Client: My target is a phospholipid transport system transporter-binding protein from Brachymonas denitrificans.

Target sequence: MTTREPSAGSTPVISLALPARLDATNAGTVTQALMARLREGGQGQQAQVDASALQSFDSSALATLLALQRQAMERGASLHLHAAPLRLVELARLYGVHELLLPAPAAQPA

Starting minibinder, 90 residues: SSERYKRLFREAFEALDPLLKEMFKGPRKFAESEEASEEVVRTAFILLLHILAASYGLTDLIDLNIEKMSEDELEEIKEKIVKRIKEMRQ

The predicted pose of the binder on its target:
């Protein structure tokens, strides 16, 4: 019974952390770094973006998140946004992308 | 004008790859609705430009003052990004 199972389904989700500042001045660099982290994960491994540290941002933060979502979908997974500040949610709603970024637990807790 | 931004949004949307087009089906319907104000459509168009640039490594084409740019300046940025994406696909 000594099976070690390197299964992607048994591994915790990939946790990607947003920096305290994410705006037009650094969004390209942050996006590239986080995309590289996603590529290091297994095919189909779920990912979560932790926004708890995020304090200063503009619409570029939404672009970063959507680009990460696209890459996760391309790898057969989805991206869940965790601890998004209220202002970020409001910005996503203003731009009409709230449902693309909203963490939806309905598909998982079944 | 609202009609101009709706056309610009549609042109940028067609430059998206299939995954991004699927993601943006809802925002496209929202931006094309009769109820969307000119400011809403402009804002959606600017966001779409950011996403194209971020997705294809073209963020150097995004001016830091993009949210204050004129319709003509925004159209020029869109055309540069779309042209580069088409070149990258071929």
């Amino acid at each position: 019974m000594t099976t070690r199972e390197p299964s992607a389904g048994s591994t915790p989700v990939i946790s990607l952390a947003l920096p305290a500042r994410l705006d037009a001045t650094n969004a390209g660099t942050v996006t590239q770094a986080l995309m590289a982290r996603l590529r290091e994960g297994g095919q189909g491994q779920q990912a979560q973006v932790d926004a708890s540290a995020l304090q200063s941002f503009d619409s570029s933060a939404l672009a970063t998140l959507l680009a990460l979502q696209r890459q996760a979908m391309e790898r057969g997974a989805s991206l869940h946004l965790h601890a998004a500040p209220l202002r970020l949610v409001e910005l996503a709603r203003l731009y009409g992308v709230h449902e693309l970024l909203l963490p939806a637990p309905a598909a998982q807790p079944a | 004008s609202s009609e101009r931004y709706k056309r610009l949004f549609r042109e940028a949307f067609e430059a998206l790859d299939p995954l991004l087009k699927e993601m943006f089906k809802g925002p496209r319907k929202f931006a094309e609705s009769e109820e969307a104000s000119e400011e809403v459509v402009r804002t959606a168009f600017i966001l779409l430009l950011h996403i194209l640039a971020a997705s294809y490594g073209l963020t150097d084409l995004i001016d830091l003052n993009i949210e204050k740019m004129s319709e003509d300046e925004l159209e020029e940025i869109k055309e540069k990004i779309v042209k580069r994406i088409k070149e990258m696909r071929q």

What does the site look like?

Consultant: It is mostly helical. The target offers nonpolar side chains such as L62, A63, L66, L94, Y95 and V97, along with polar T31, S59 and S60 and charged D58 and R70. Every structure and binding effect here is computed rather than measured. Each mutant is built on, and compared with, the best design so far, called the reference.

Client: Binder E67, in a loop, hydrogen-bonds to target S59. E67L would impair recognition of the target. True?

Consultant: Not true; predicted recognition stays steady, and the reference stands. Leucine only grazes target S59, while binder F30 gains contact with target Y95. The hydrogen bond seems to be worth little, perhaps because water can replace it.

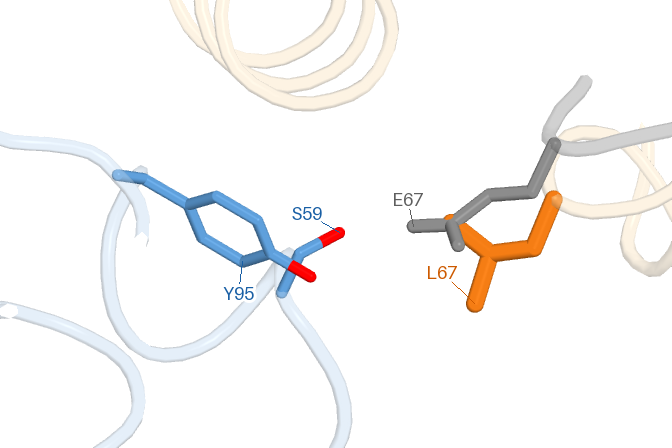
E67L beside target S59 and Y95, with the old side chain gray, the new one orange and target residues blue. The close-ups each come from a single predicted structure, whose polar contacts are dashed; a bond that most other predictions lack is treated as absent in the text.

Client: In binder helix 2, M23 rests against target L66, Q69, R70 and M73. Is M23E worth synthesizing for tighter binding?

Consultant: No, it is predicted to bind worse, so methionine stays. The mutant cannot be placed on the target reliably, leaving its contacts unknown. A charged carboxylate is probably a poor substitute for a flexible nonpolar chain here.

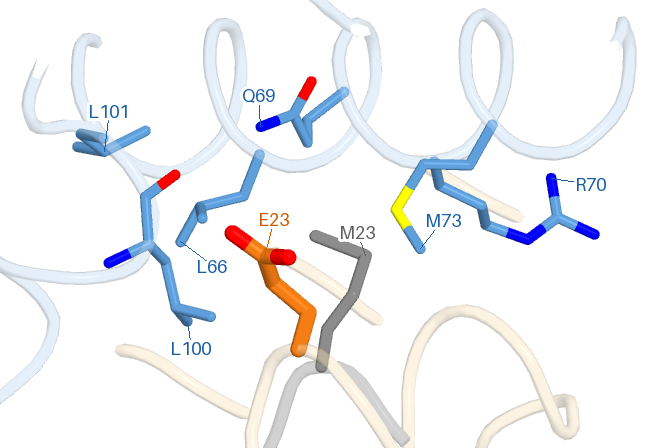
M23E overlaid on the reference pose, with target L66, Q69, R70 and M73.

Client: T43, in binder helix 3, lies against target Y95. Say what T43G does to the interaction.

Consultant: It tightens the predicted interaction greatly, and this mutant becomes the reference. Glycine hardly meets target Y95, but binder F30 now reaches that ring and binder F24 reaches target L100. Removing the side chain likely makes room for the tyrosine and lets the surrounding surfaces settle together.

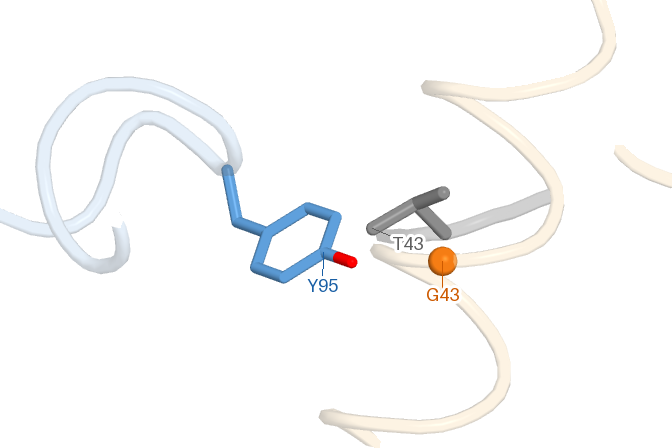
T43G next to target Y95.

Client: Binder L47 contacts target L62, A63, Y95 and V97. Binder A54 skims target T31, M35, A63 and A67, and binder loop residue L64 meets target A24 and T25. Is L47F+A54I+L64P an improvement over the reference?

Consultant: Yes, a predicted improvement, and all three mutations carry forward. F47 keeps leucine's partners and adds target S59 and L66, I54 settles on target T31 and A63, and P64 largely lets go. Binder M23, A44 and H50 also gain target L100, Y95 and S60, respectively. Fuller nonpolar packing along helix 3 is a plausible cause, though no single mutation can take the credit.

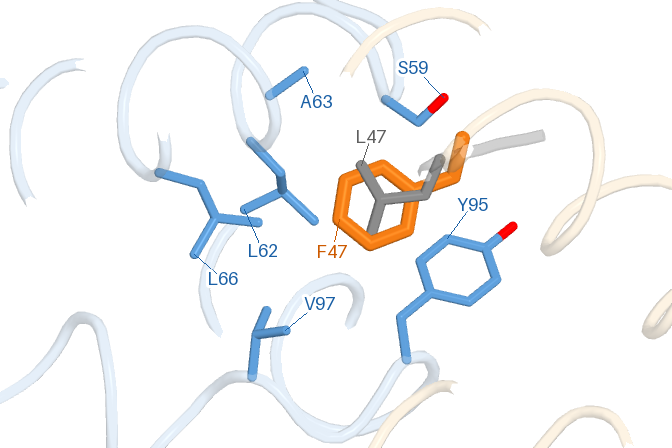
L47F among target S59, L62, A63, L66, Y95 and V97.

Client: F30, in binder helix 2, leans on target L94 and Y95. F30V would impair recognition. True?

Consultant: Not true; recognition is predicted to improve, making this the new reference. Valine keeps only target Y95, and binder M23 loses target M73. Those losses don't explain the gain, although a smaller side chain may fit more easily beside the tyrosine.

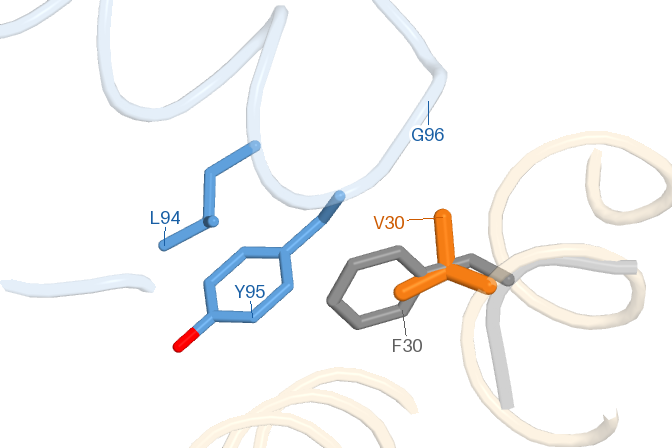
F30V near target L94, Y95 and G96.

Client: In binder helix 3, V40 touches target L94, and I54 touches target T31 and A63. Binder E67 sits near the like charge of target D58. Is V40Y+I54V+E67V worth making?

Consultant: No, it is expected to bind worse and is set aside. Y40 contacts target L94 and Y95 and hydrogen-bonds to the L94 backbone, V54 keeps the same partners, and V67 has no lasting contact. Among other shifts, binder H50 gains a hydrogen bond to target S60, and binder P27 replaces V30 against target Y95. Crowding at 40 or thinner packing at 54 could outweigh the new bonds.

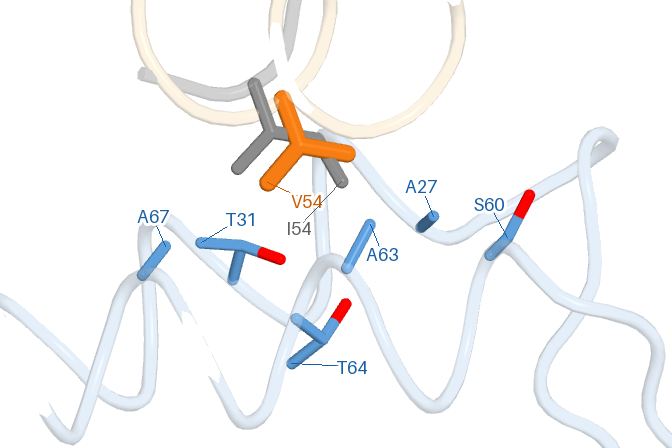
I54V with target T31, A63 and their neighbors.

Client: Binder G43 only brushes target Y95. What does G43F do to the interaction?

Consultant: It loosens the modelled interaction severely, so glycine stays. Phenylalanine does lie against target Y95, as does binder P27, but binder F47 loses target S59. With both threonine and phenylalanine far behind glycine, the tyrosine appears to need this space left open.

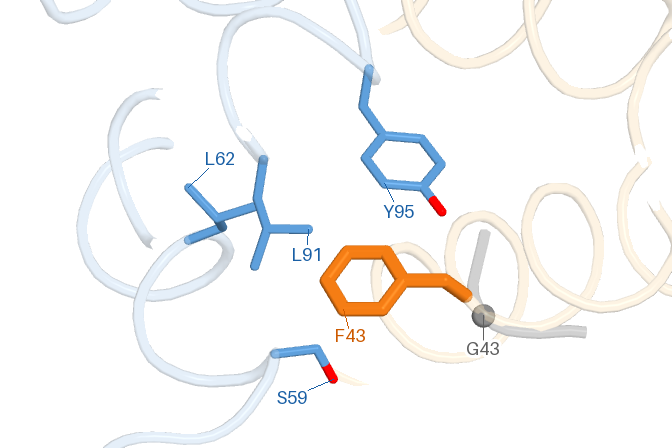
G43F with target S59, L62, L91 and Y95.

Client: Binder F24 contacts target L66, while binder S55 and I62 just graze target R70 and A24, respectively. Does F24Y+S55P+I62G improve on the reference?

Consultant: No, predicted binding is on par, and the reference holds. Y24 meets target L66 and L100, P55 skims target A67, and G62 makes no stable contact. Binder L19 loses target R70, and binder M23 loses target L66 and Q69. Gains and losses may cancel, even with a proline, which usually strains a helix.

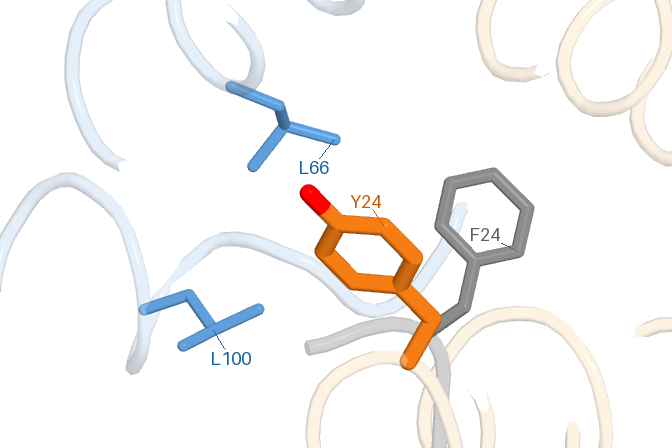
F24Y beside target L66 and L100.

Client: Binder L19 rests on target R70, binder V40 rests on target L94, and binder P64 scarcely reaches target A24 and T25. L19V+V40F+P64Q would impair recognition. True?

Consultant: True, predicted recognition suffers, and none is kept. V19 retains target R70, F40 contacts target L94 and Y95, and Q64 meets target T25. Again an aromatic residue at 40 accompanies binder V30 losing target Y95. That suggests crowding, but neither mutant isolates position 40.

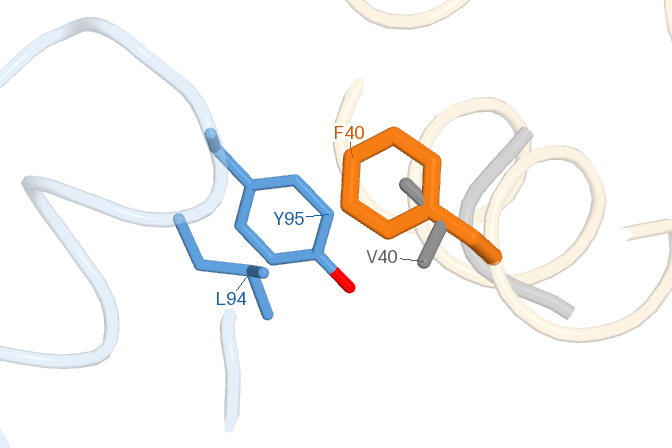
V40F beside target L94 and Y95.

Client: Binder F47 spans target S59, L62, A63, L66, Y95 and V97. Is F47W worth synthesizing if I want tighter binding?

Consultant: No, it is predicted to bind far worse, so F47 remains. Tryptophan loses target L66 and Y95, though binder M23 regains target M73. The larger ring probably cannot seat itself in the hollow that accepts phenylalanine.

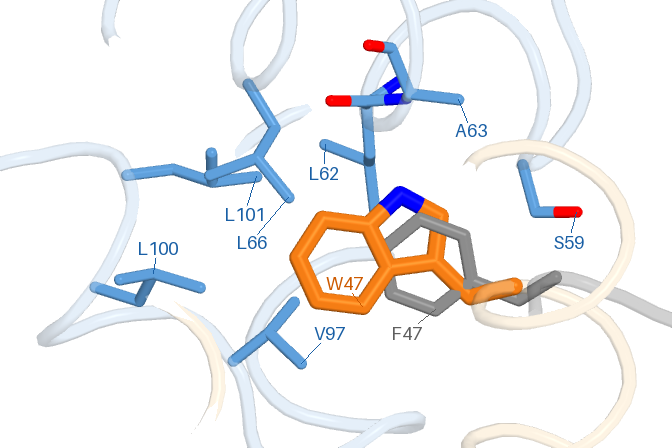
F47W among target S59, L62, A63, L66 and V97.

Client: H50, in binder helix 3, touches target A24 and S60. Say what H50N does to the interaction.

Consultant: It loosens the computed interaction, and histidine is retained. Asparagine holds target S60 but loses A24, presumably because its small amide covers less surface than the ring.

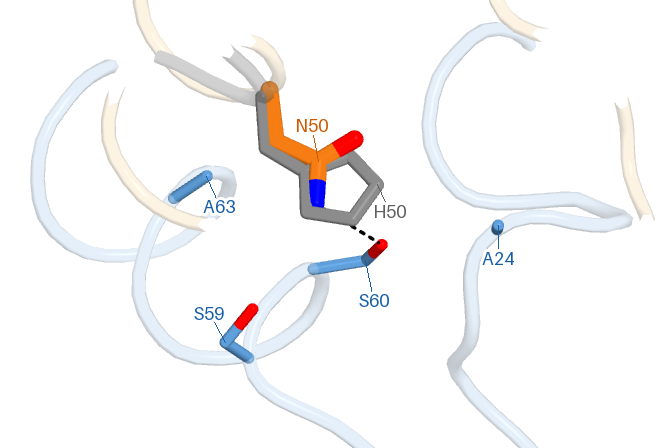
H50N with target A24, S59, S60 and A63.

Client: A44, on the same binder helix, sits against target Y95. Is A44L an improvement?

Consultant: No, it is on par in the predictions, so alanine stays. Leucine also contacts target Y95, while binder V30 loses it. One nonpolar contact may simply replace another.

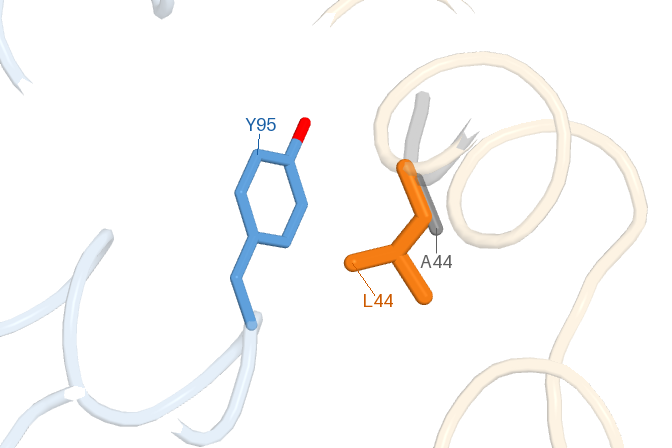
A44L next to target Y95.

Client: Binder F47 fills the patch around target L62 and Y95, binder I51 contacts target A63, L66 and A67, and binder I54 covers target T31 and A63. F47L+I51F+I54N would impair recognition. True?

Consultant: True, modelled recognition is impaired, and the reference is unchanged. On the target, L47 keeps just L62, A63 and Y95, F51 just L66, and N54 just T31. Binder H50 gains target A63 and binder E67 hydrogen-bonds to target S59, but these apparently cannot offset the combined loss of nonpolar packing.

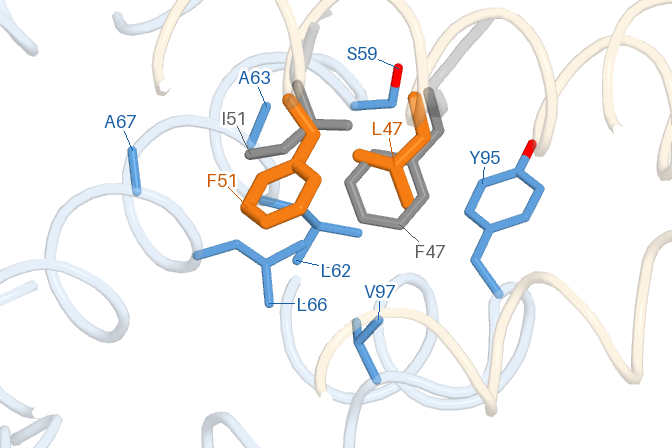
F47L+I51F with target L62, A63, L66, A67 and Y95.

Client: Binder F47 has that same patch, binder F24 touches target L66, and binder H50 touches target A24 and S60. Is F24V+F47L+H50S worth making?

Consultant: Probably not; predicted binding looks unchanged, and the reference stays. V24 has no consistent partner, L47 keeps target L62, A63 and Y95, and S50 only brushes target S60 and A63. Binder M23 picks up target M73. The contacts don't explain why so much trimming is tolerated, especially given H50N.

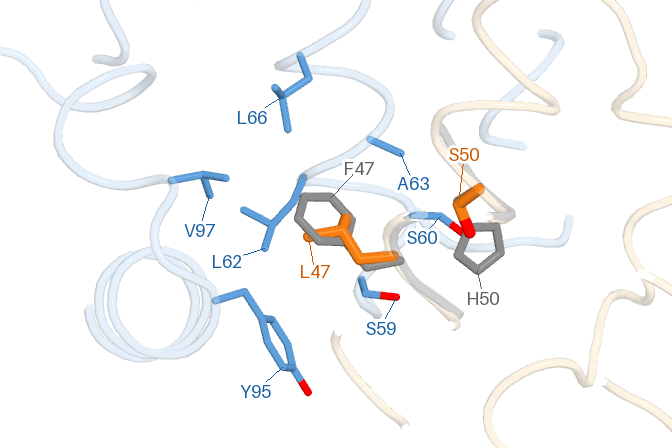
F47L+H50S with target S60, L62, A63 and Y95.

Client: G26, in binder helix 2, lies just within reach of target Y95 and G96. What does G26L do to the interaction?

Consultant: It is predicted to loosen it, so G26 is kept. Leucine presses on target G96, and binder V30 loses target Y95. A44L tolerates that same loss, so the likelier problem is bulk against the target's loop.

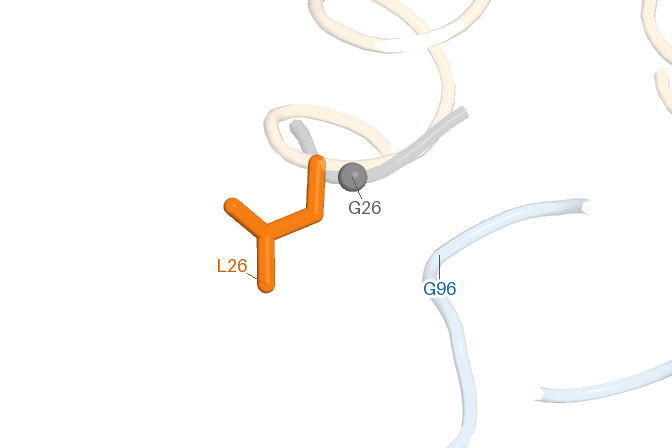
G26L beside target G96.

Client: Binder I54 sits on target T31 and A63. Is I54M an improvement over the reference?

Consultant: No, it is a large step backward in predicted binding, and isoleucine stays. Methionine keeps both partners and adds target A27 and T64, while binder H50 gains target S59, so the contacts alone don't account for it. The longer, more flexible chain may fit only with strain.

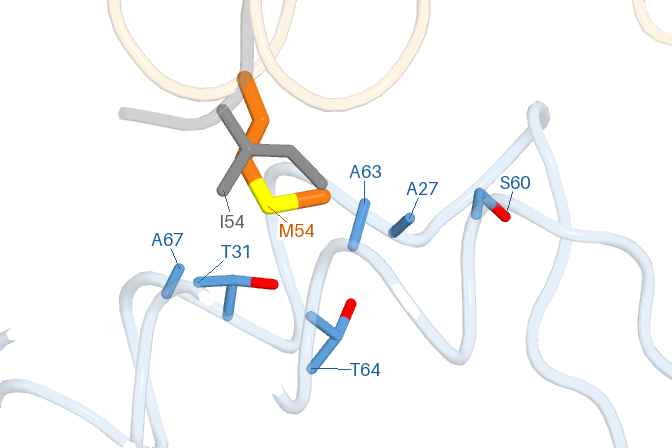
I54M among target A27, T31, A63 and T64.

Client: S55, in binder helix 3, makes glancing contact with target R70. S55E would impair recognition. True?

Consultant: Not true; computed recognition improves, and this mutant becomes the reference. Glutamate lies along target A67 and R70 and forms a salt bridge with the arginine. Binder D17 gives up its own bridge to that residue, and binder L19 and L20 lose touch with it. The longer side chain seems to engage this patch more effectively.

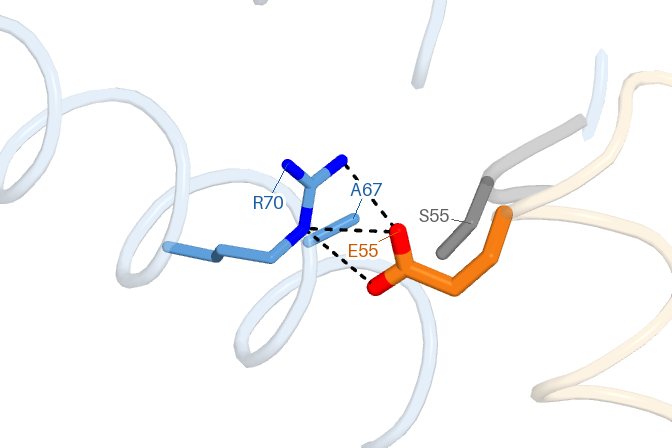
S55E beside target A67 and R70.

Client: Given that packing on target A67 and R70, and the salt bridge, is E55M worth synthesizing for tighter binding?

Consultant: Probably not; modelled binding is about the same, so glutamate stays. Methionine contacts target L66, A67 and R70, and binder L20 returns to that arginine. Extra packing may compensate for the missing bridge, suggesting that reach matters here and charge is optional.

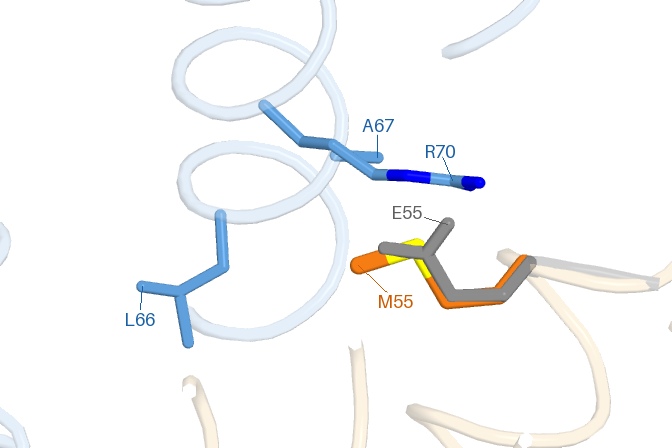
E55M beside target L66, A67 and R70.

Client: Which design is best overall?

Consultant: The one carrying F30V+T43G+L47F+A54I+S55E+L64P. It is predicted to bind far better than the start, with a confidently modelled interface.

Its sequence: SSERYKRLFREAFEALDPLLKEMFKGPRKVAESEEASEEVVRGAFIFLLHILAIEYGLTDLIDPNIEKMSEDELEEIKEKIVKRIKEMRQ

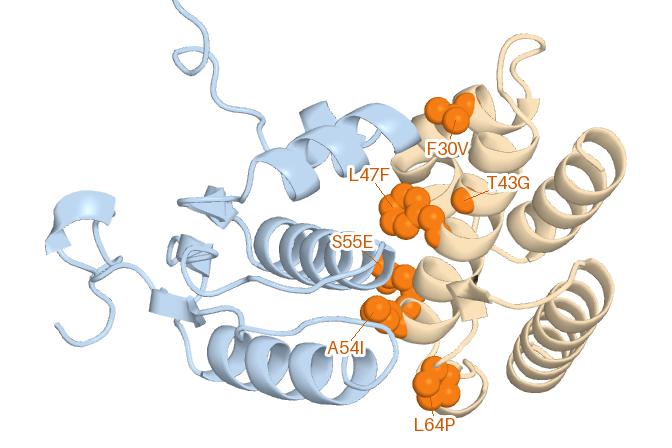
The whole final complex, with the target pale blue, the binder pale orange and side chains that differ from the start as orange spheres.

Client: What does this target want from a binder?

Consultant: The predictions favor a nonpolar core of well-matched size. Binder F47 lies at its center, against target L62, A63, L66, Y95 and V97, although leucine passes in one combination. Binder M23 covers target L66, R70 and L100, and binder I54 covers target T31 and A63. Binder position 55 does best with a long side chain, glutamate or methionine, reaching target A67 and R70. At binder position 50, histidine beats asparagine, though serine is tolerated alongside other mutations.

Around target Y95 and G96, they favor small binder residues: glycine at 43 above all, glycine at 26 and valine at 30. Binder position 44 accepts alanine or leucine, and 67 accepts glutamate or leucine. They disfavor glutamate at 23, bulk at 26 or 43, tryptophan at 47, methionine at 54 and, less certainly, aromatic residues at 40. On this surface, leaving room can help predicted binding more than adding contacts.